The target was ER membrane protein complex subunit 2 from Echinostoma caproni, possibly just one domain of it. Its binding site lay on helices and mixed positively charged side chains with hydrophobic ones. The starting design was a 74-residue minibinder.

Target sequence: MNHLTTQFKKSSRVHRLSGLYLEKKGRFEDAHAVYTQLLNEDPTNTLARKRMIAMLKAQRKITEAIDGLRQYLNT

Starting design: MSERARELRREIRKVQRAFRRAVSKLDRAASSSPPSSPDDRIDHAERLDELRDDVDNTAFLLAYLRAELERAES

Predicted structure:
């Protein structure tokens, strides 16, 4: 694994870990914002997209979660 | 109503295939020997988490679509 690839993975992981911390604290709206930021930086980040949908489910925003899943599965 | 039900049935079949694929991929990945390198082990763990999310999300969508189909047919 080259140095640049490792640095991008580590930066993305740090932000993802921040989201996971917020999830564990029950701060689902805040975690959702972290995952949205990751998607803005890299729209192909499927881990962040799936966690964003999980945050919508945790907030009981079922229609939004379904809409997100349908969009994801159609790509 | 009948057109809505046909659309839901088509979508359910698509998502059922995605569910089965996610389960199969998760089983294969979970049965693999862990990689030796620390970075590769982290990548492997993230892959497993992603596949578990795929299974959960397709199951969740299937439950929703089946409920909608029942309403459309009643």
């Amino acid at each position: 694994m080259n140095h640049l690839t490792t640095q991008f993975k580590k930066s993305s992981r740090v932000h993802r870990l921040s989201g996971l911390y917020l999830e564990k604290k029950g701060r689902f709206e805040d975690a959702h914002a972290v995952y949205t930021q990751l998607l803005n930086e890299d729209p192909t980040n499927t881990l962040a997209r799936k966690r964003m949908i999980a945050m919508l489910k945790a907030q009981r925003k079922i229609t939004e979660a379904i809409d997100g899943l349908r969009q994801y599965l159609n790509t | 109503m009948s057109e809505r039900a046909r659309e839901l049935r088509r979508e359910i079949r698509k998502v059922q295939r995605a569910f089965r694929r996610a389960v199969s991929k998760l089983d294969r990945a979970a049965s693999s020997s862990p990689p030796s390198s620390p970075d590769d082990r982290i990548d492997h763990a993230e892959r497993l988490d992603e596949l578990r999310d795929d299974v959960d999300n397709t199951a969740f969508l299937l439950a929703y679509l089946r409920a909608e189909l029942e309403r459309a047919e009643s």

The site included a basic stretch (target R13, R16, K50 and R51) and a hydrophobic patch (target I62, A65, I66, L69 and L73) bordered by K57, R70 and N74. The binder's second helix ran across both, while its first reached target R70 and N74. All structures and effects of sequence changes were computed, not measured. Substitutions always refer to the binder, and each mutant was built from and compared with the working design, the best up to that point.

The first mutant combined E11G and F60Y, and predicted affinity fell sharply. No reliable pose emerged, so any explanation rested on the old contacts. Glycine could not keep E11's salt bridge to target R70, and tyrosine added a polar hydroxyl where F60 had nestled among target K57, I62, A65, I66 and L69.

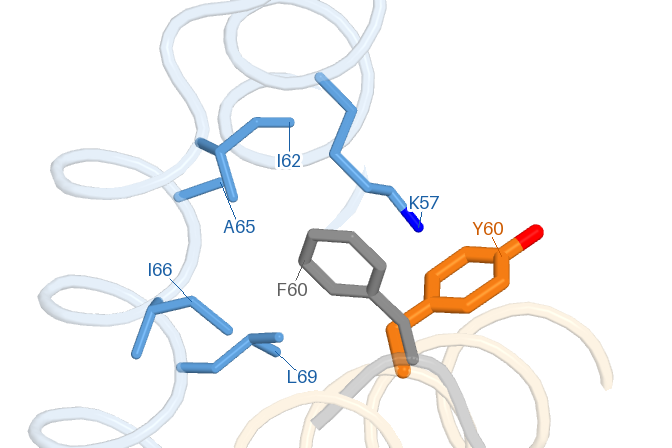
F60Y overlaid on the earlier pose near target K57, I62, A65, I66 and L69, with the old side chain gray, the new one orange and target residues blue. Throughout, dashed lines are the polar contacts of just the one model drawn; a bond that most other predictions lack is treated as absent in the text.

With D40T, Y64W and A67R, the binder was predicted to bind far worse and could not be placed with confidence. Only Y64 had made a steady contact, with target I66. An arginine at binder position 67 might have repelled target R70, but the old contacts did not settle the cause.

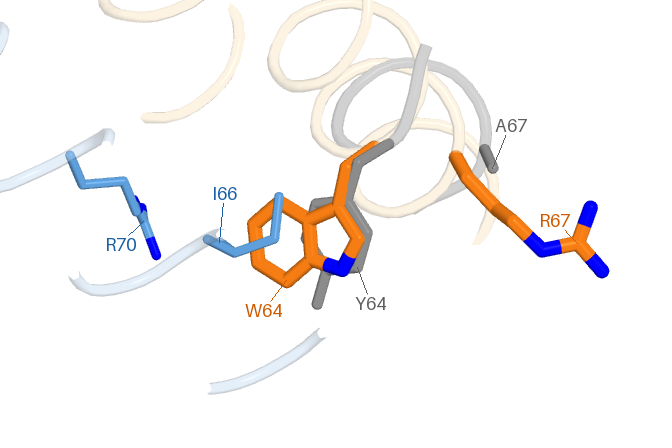
Y64W and A67R beside target I66 and R70.

The mutant with D43Q, E46R and F60Y had a much looser predicted hold than the working design, and its pose was uncertain. Binder D43 had formed salt bridges with target K9 and R13, and E46 with target R13 and R16. Neutralizing one acid and reversing the other probably spoiled this charge match, though F60Y could also have contributed.

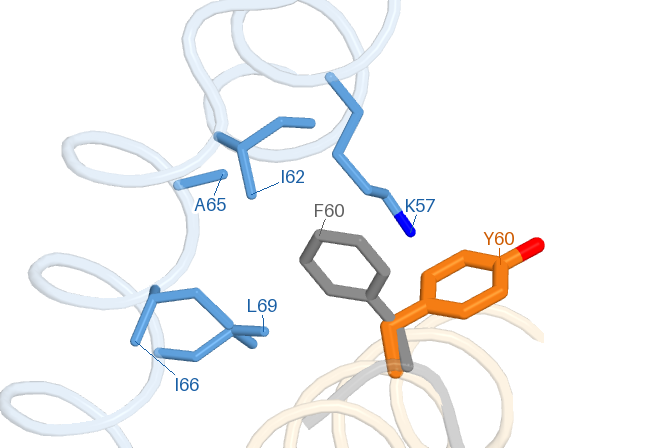
F60Y overlaid on the earlier pose among target K57, I62, A65, I66 and L69.

Together, D53L, D54N and Y64W performed about like the working design in the prediction, and were not kept. Positions 53 and 54 gave up salt bridges to target R51 and K50, but L53 lay against both residues and N54 against K50. Binder W64 reached target R70 as well as I66, and binder D49 picked up a bridge to target R51. Gains and losses may have cancelled.

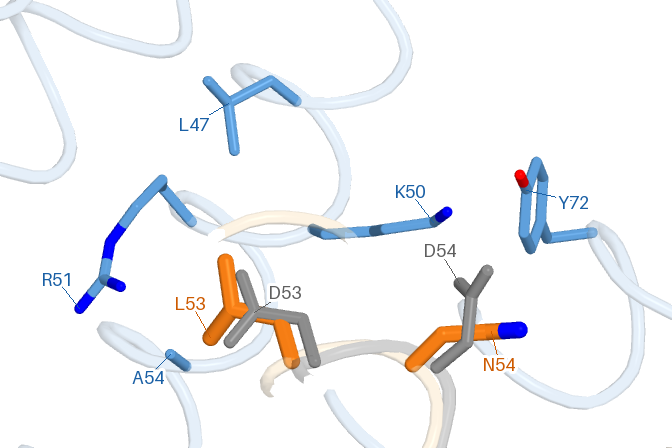
D53L and D54N near target L47, K50, R51, A54 and Y72.

For F60L with L61F, predicted affinity worsened. The smaller L60 kept target K57 and I66 but lost I62, A65 and L69, while F61 added target R70 and L73 to its neighbours. Binder I42 and D43 also let go of target R13. Moving the aromatic ring one position along apparently did not make up for these losses.

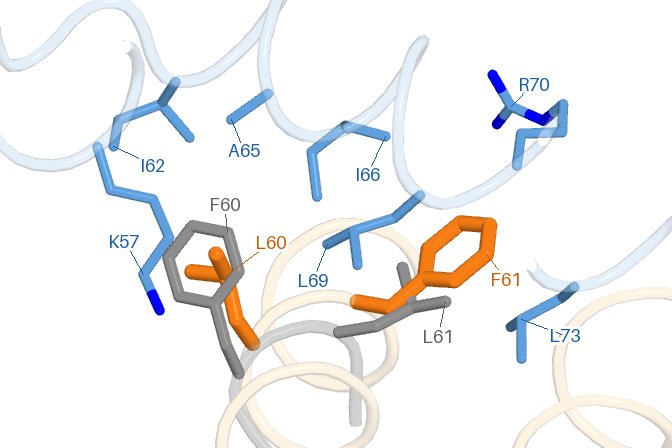
L61F and F60L against target K57, I62, A65, I66, L69, R70 and L73.

Making R4Q, E11W and D54L gave a binder expected to bind far worse, with no trustworthy pose. Removing binder R4 should have eased repulsion from target R70. However, E11 and D54 had formed salt bridges with target R70 and K50, which neither hydrophobic replacement could supply.

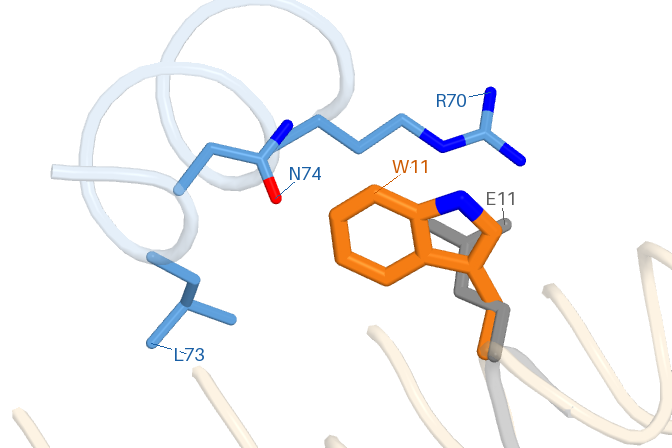
E11W overlaid on the earlier pose near target R70, L73 and N74.

E50P with L65M left the modelled hold much looser and the pose unresolved. Binder E50 had hydrogen-bonded to target T46, rested against L47 and formed a salt bridge with K50, whereas binder L65 only grazed target R70. Proline seemed the likelier cause, since it removes the charge and also breaks a helix's backbone hydrogen bonding.

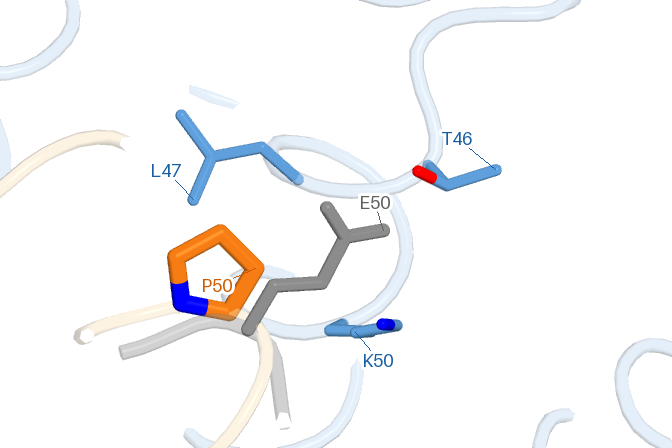
E50P beside target T46, L47 and K50.

The K14Y, E46T and D54W mutant fell far short of the working design in predicted binding and had no dependable pose. The original residues had supplied, respectively, a hydrogen bond to target N74, salt bridges to target R13 and R16, and a bridge to target K50. Losing two acids opposite a basic surface was a plausible cause.

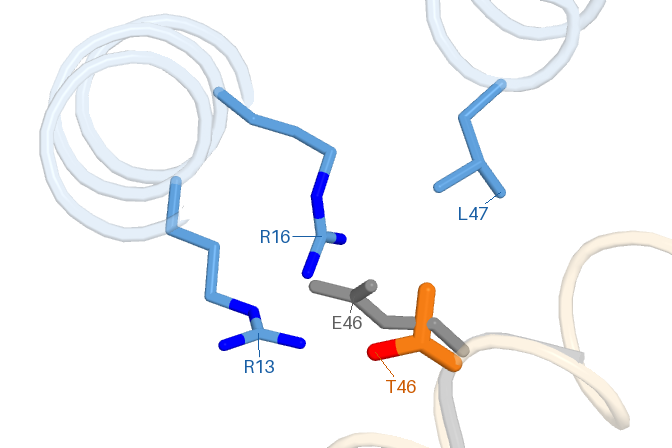
E46T overlaid on the earlier pose near target R13, R16 and L47.

With K14R, A29V and D53L, predicted affinity improved, and this mutant became the working design. Binder R14 kept the hydrogen bond to target N74, and V29 had no steady contact. L53 exchanged the salt bridge to target R51 for packing against K50 and R51, whose long carbon stems can accommodate a leucine. Binder D49 gained a bridge to target R16, and E50 settled against target T46. No substitution could be credited alone, particularly as D53L had also appeared in an earlier tie.

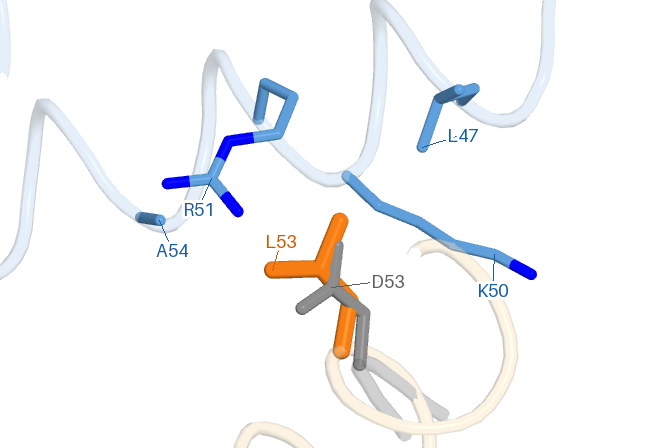
D53L among target L47, K50, R51 and A54.

Adding E7Q, E46A and D56G was predicted to make binding worse. Position 7 had no steady contact and position 56 only brushed target K57, before and after. Alanine at 46 lost the salt bridges to target R13 and R16 and scarcely reached R16 and L47, and the newly gained contacts of binder D49 and E50 disappeared. Those losses probably mattered, and glycine may also have destabilized the helix.

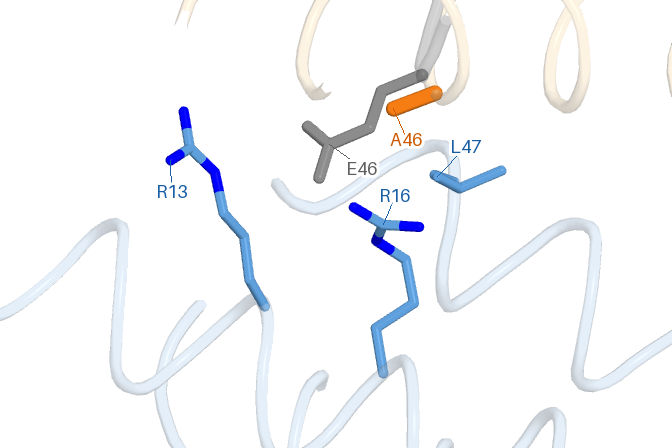
E46A facing target R13, R16 and L47.

Against the working design, the D56E, L61I and Y64A mutant had a far looser computed hold. Its local contacts explained this poorly: E56 still skimmed target K57, A64 still met target I66, and I61 added target R70 and L73. Elsewhere, binder V15 and E68 gained contacts, but binder N57 lost its hydrogen bond to target K57, D49 its bridge to target R16, and E46 its packing against target R13.

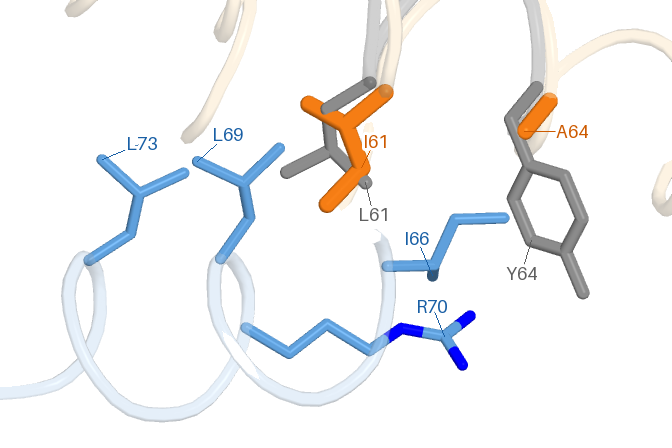
L61I and Y64A near target I66, L69, R70 and L73.

E11F with E50M was predicted to underperform the working design by a wide margin. Binder F11 still lay against target R70, and M50 against target T46, L47 and K50. Gone were the salt bridges to R70 and K50 and the hydrogen bond to T46, which suggested that packing could not replace charge at one or both positions.

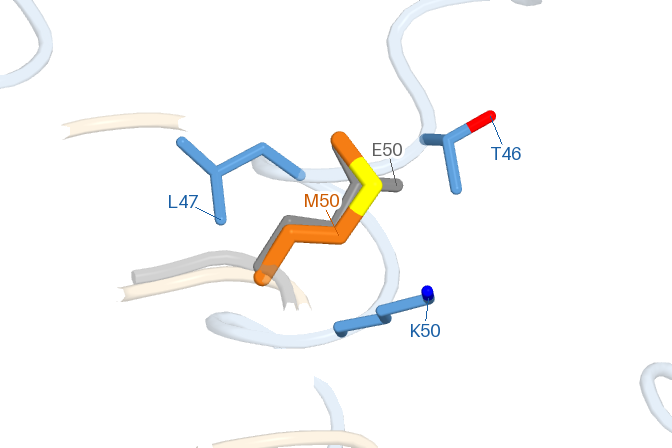
E50M beside target T46, L47 and K50.

For N57P, L61P and Y64R, expected affinity dropped steeply and no credible pose remained. Binder N57 had hydrogen-bonded to target K57, and the three original residues together had covered target I66 and L69. Two prolines probably disrupted the second helix, while arginine brought a charge to the hydrophobic patch.

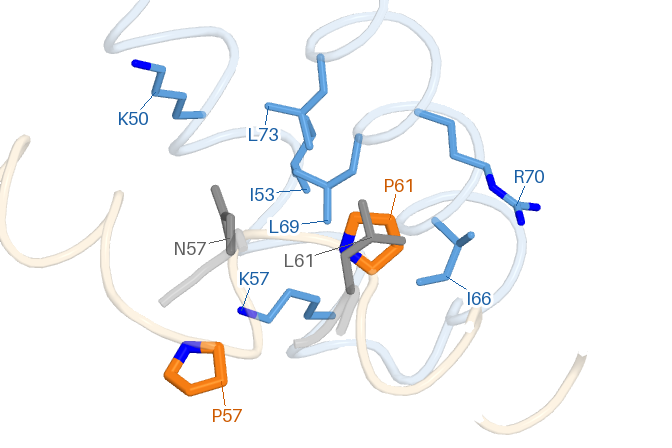
L61P and N57P overlaid on the earlier pose near target K50, I53, K57, I66, L69, R70 and L73.

With E46D and L61R, the binder was predicted to bind far worse, and its placement was unreliable. Aspartate kept the charge of E46 but may have been too short to bridge target R13 and R16. L61R could equally have been responsible, putting a positive charge where leucine had met target I66 and L69, close to R70.

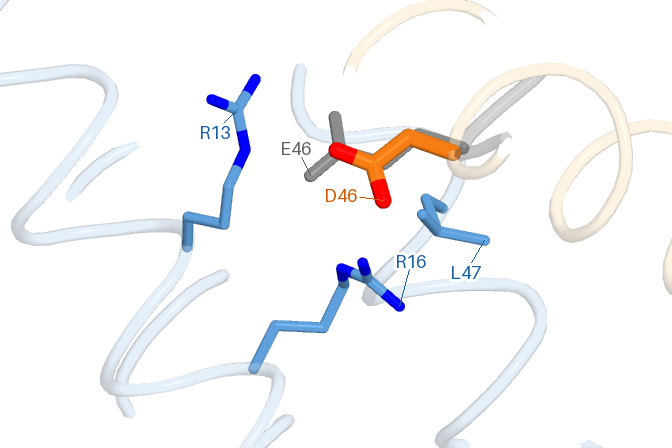
E46D overlaid on the earlier pose facing target R13, R16 and L47.

The E46N and L65K mutant's predicted hold was much looser, again without a convincing pose. Asparagine lacked the charge that had paired E46 with target R13 and R16, and lysine at 65 risked repelling target R70.

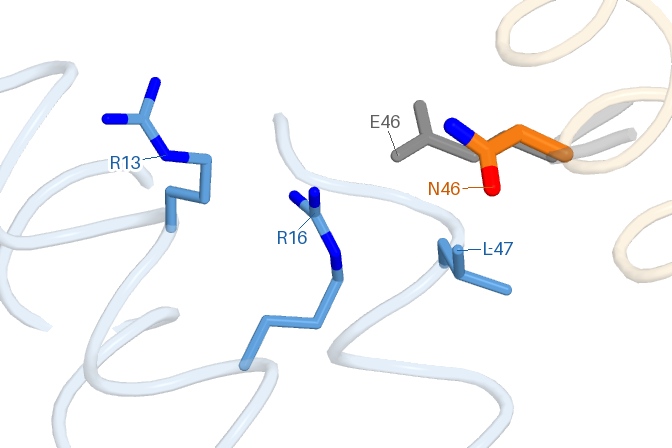
E46N near target R13, R16 and L47.

N57L with Y64W outperformed the working design in the prediction, and both were carried forward. Binder L57 gave up the hydrogen bond to target K57, kept L69 and added K50 and A54. W64 extended from target I66 to R70, which binder L61 now also touched. Broader hydrophobic coverage seemed to outweigh the packing lost by binder I42 and E46 at target R13 and R16. Y64W had earlier appeared in a tie and a large loss, which pointed toward N57L without isolating it.

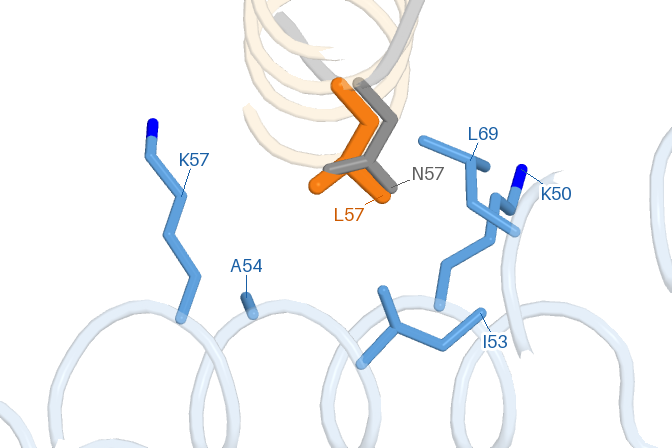
N57L among target K50, I53, A54, K57 and L69.

With E11R, L53A and F60K, predicted affinity fell heavily and the pose became indeterminate. Arginine put a like charge opposite target R70, where E11 had formed a salt bridge. Alanine shortened the side chain lying along target K50 and R51, and lysine replaced the ring that had covered target I62, A65 and I66. Any of these could have hurt.

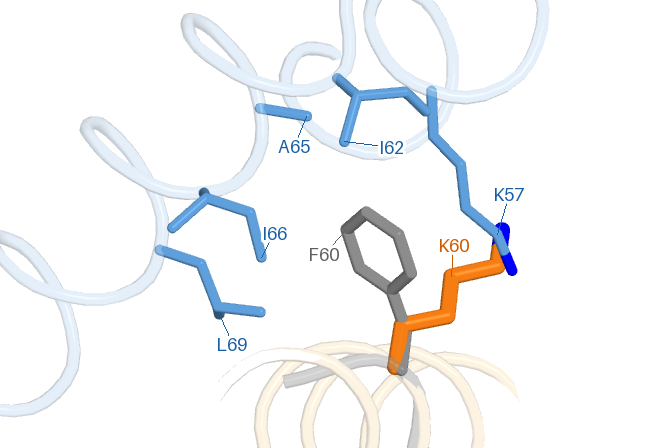
F60K overlaid on the earlier pose among target K57, I62, A65, I66 and L69.

Making R14Y and L57D gave a binder expected to bind worse. Y14 traded the hydrogen bond to target N74 for packing and a backbone hydrogen bond at target L73. D57 gained a salt bridge to target K57 and kept L69, but lost K50 and A54. Even with added contacts from binder I42, E46 and E50, the mutant fell behind, consistent with position 57 preferring a hydrophobic residue, although R14Y may have shared the blame.

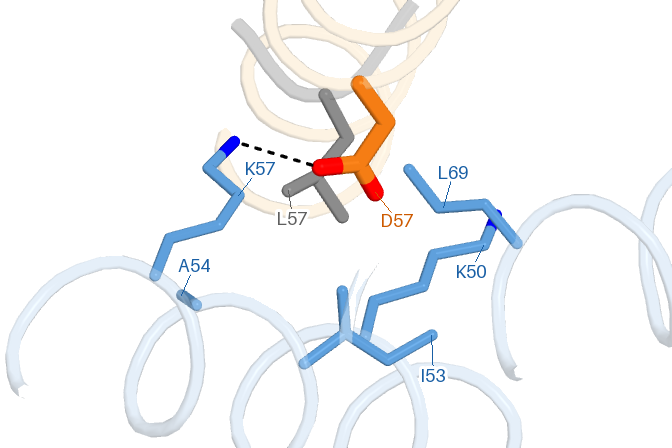
L57D near target K50, I53, A54, K57 and L69.

The best design overall carried K14R, A29V, D53L, N57L and Y64W. It was predicted to bind far better than the starting design, with a confidently modelled interface.

Final design: MSERARELRREIRRVQRAFRRAVSKLDRVASSSPPSSPDDRIDHAERLDELRLDVDLTAFLLAWLRAELERAES

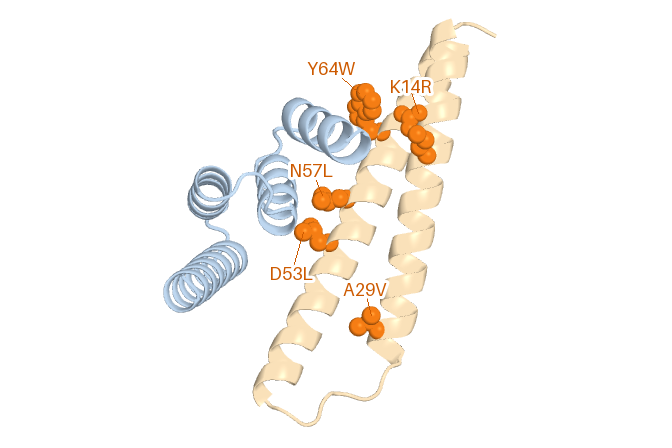
The whole final complex, with the target pale blue, the binder pale orange and side chains that differ from the start shown as orange spheres.

Because substitutions always came in groups, each positional preference remained an inference. The predictions favored acids opposite the target's exposed positive charges: binder D43 at target R13, E46 at R13 and R16, E50 and D54 at K50, and E11 at R70. Every mutant that replaced E11, E46 or E50 fared worse, while D54N was tolerated in one combination. On the first helix, binder R14 offered a hydrogen bond to target N74 and V15 a hydrophobic contact with target L73.

Further along the second helix, the predictions favored hydrophobic side chains: leucine at 53 along target K50 and R51, leucine at 57 over target A54 and L69, phenylalanine at 60 against target I62, A65 and I66, leucine at 61 on target I66 and L69, and tryptophan at 64 across target I66 and R70. They disfavored designs that stripped or reversed the key acids, put proline into the second helix, replaced F60, or introduced positive charges at 60, 61 or 64.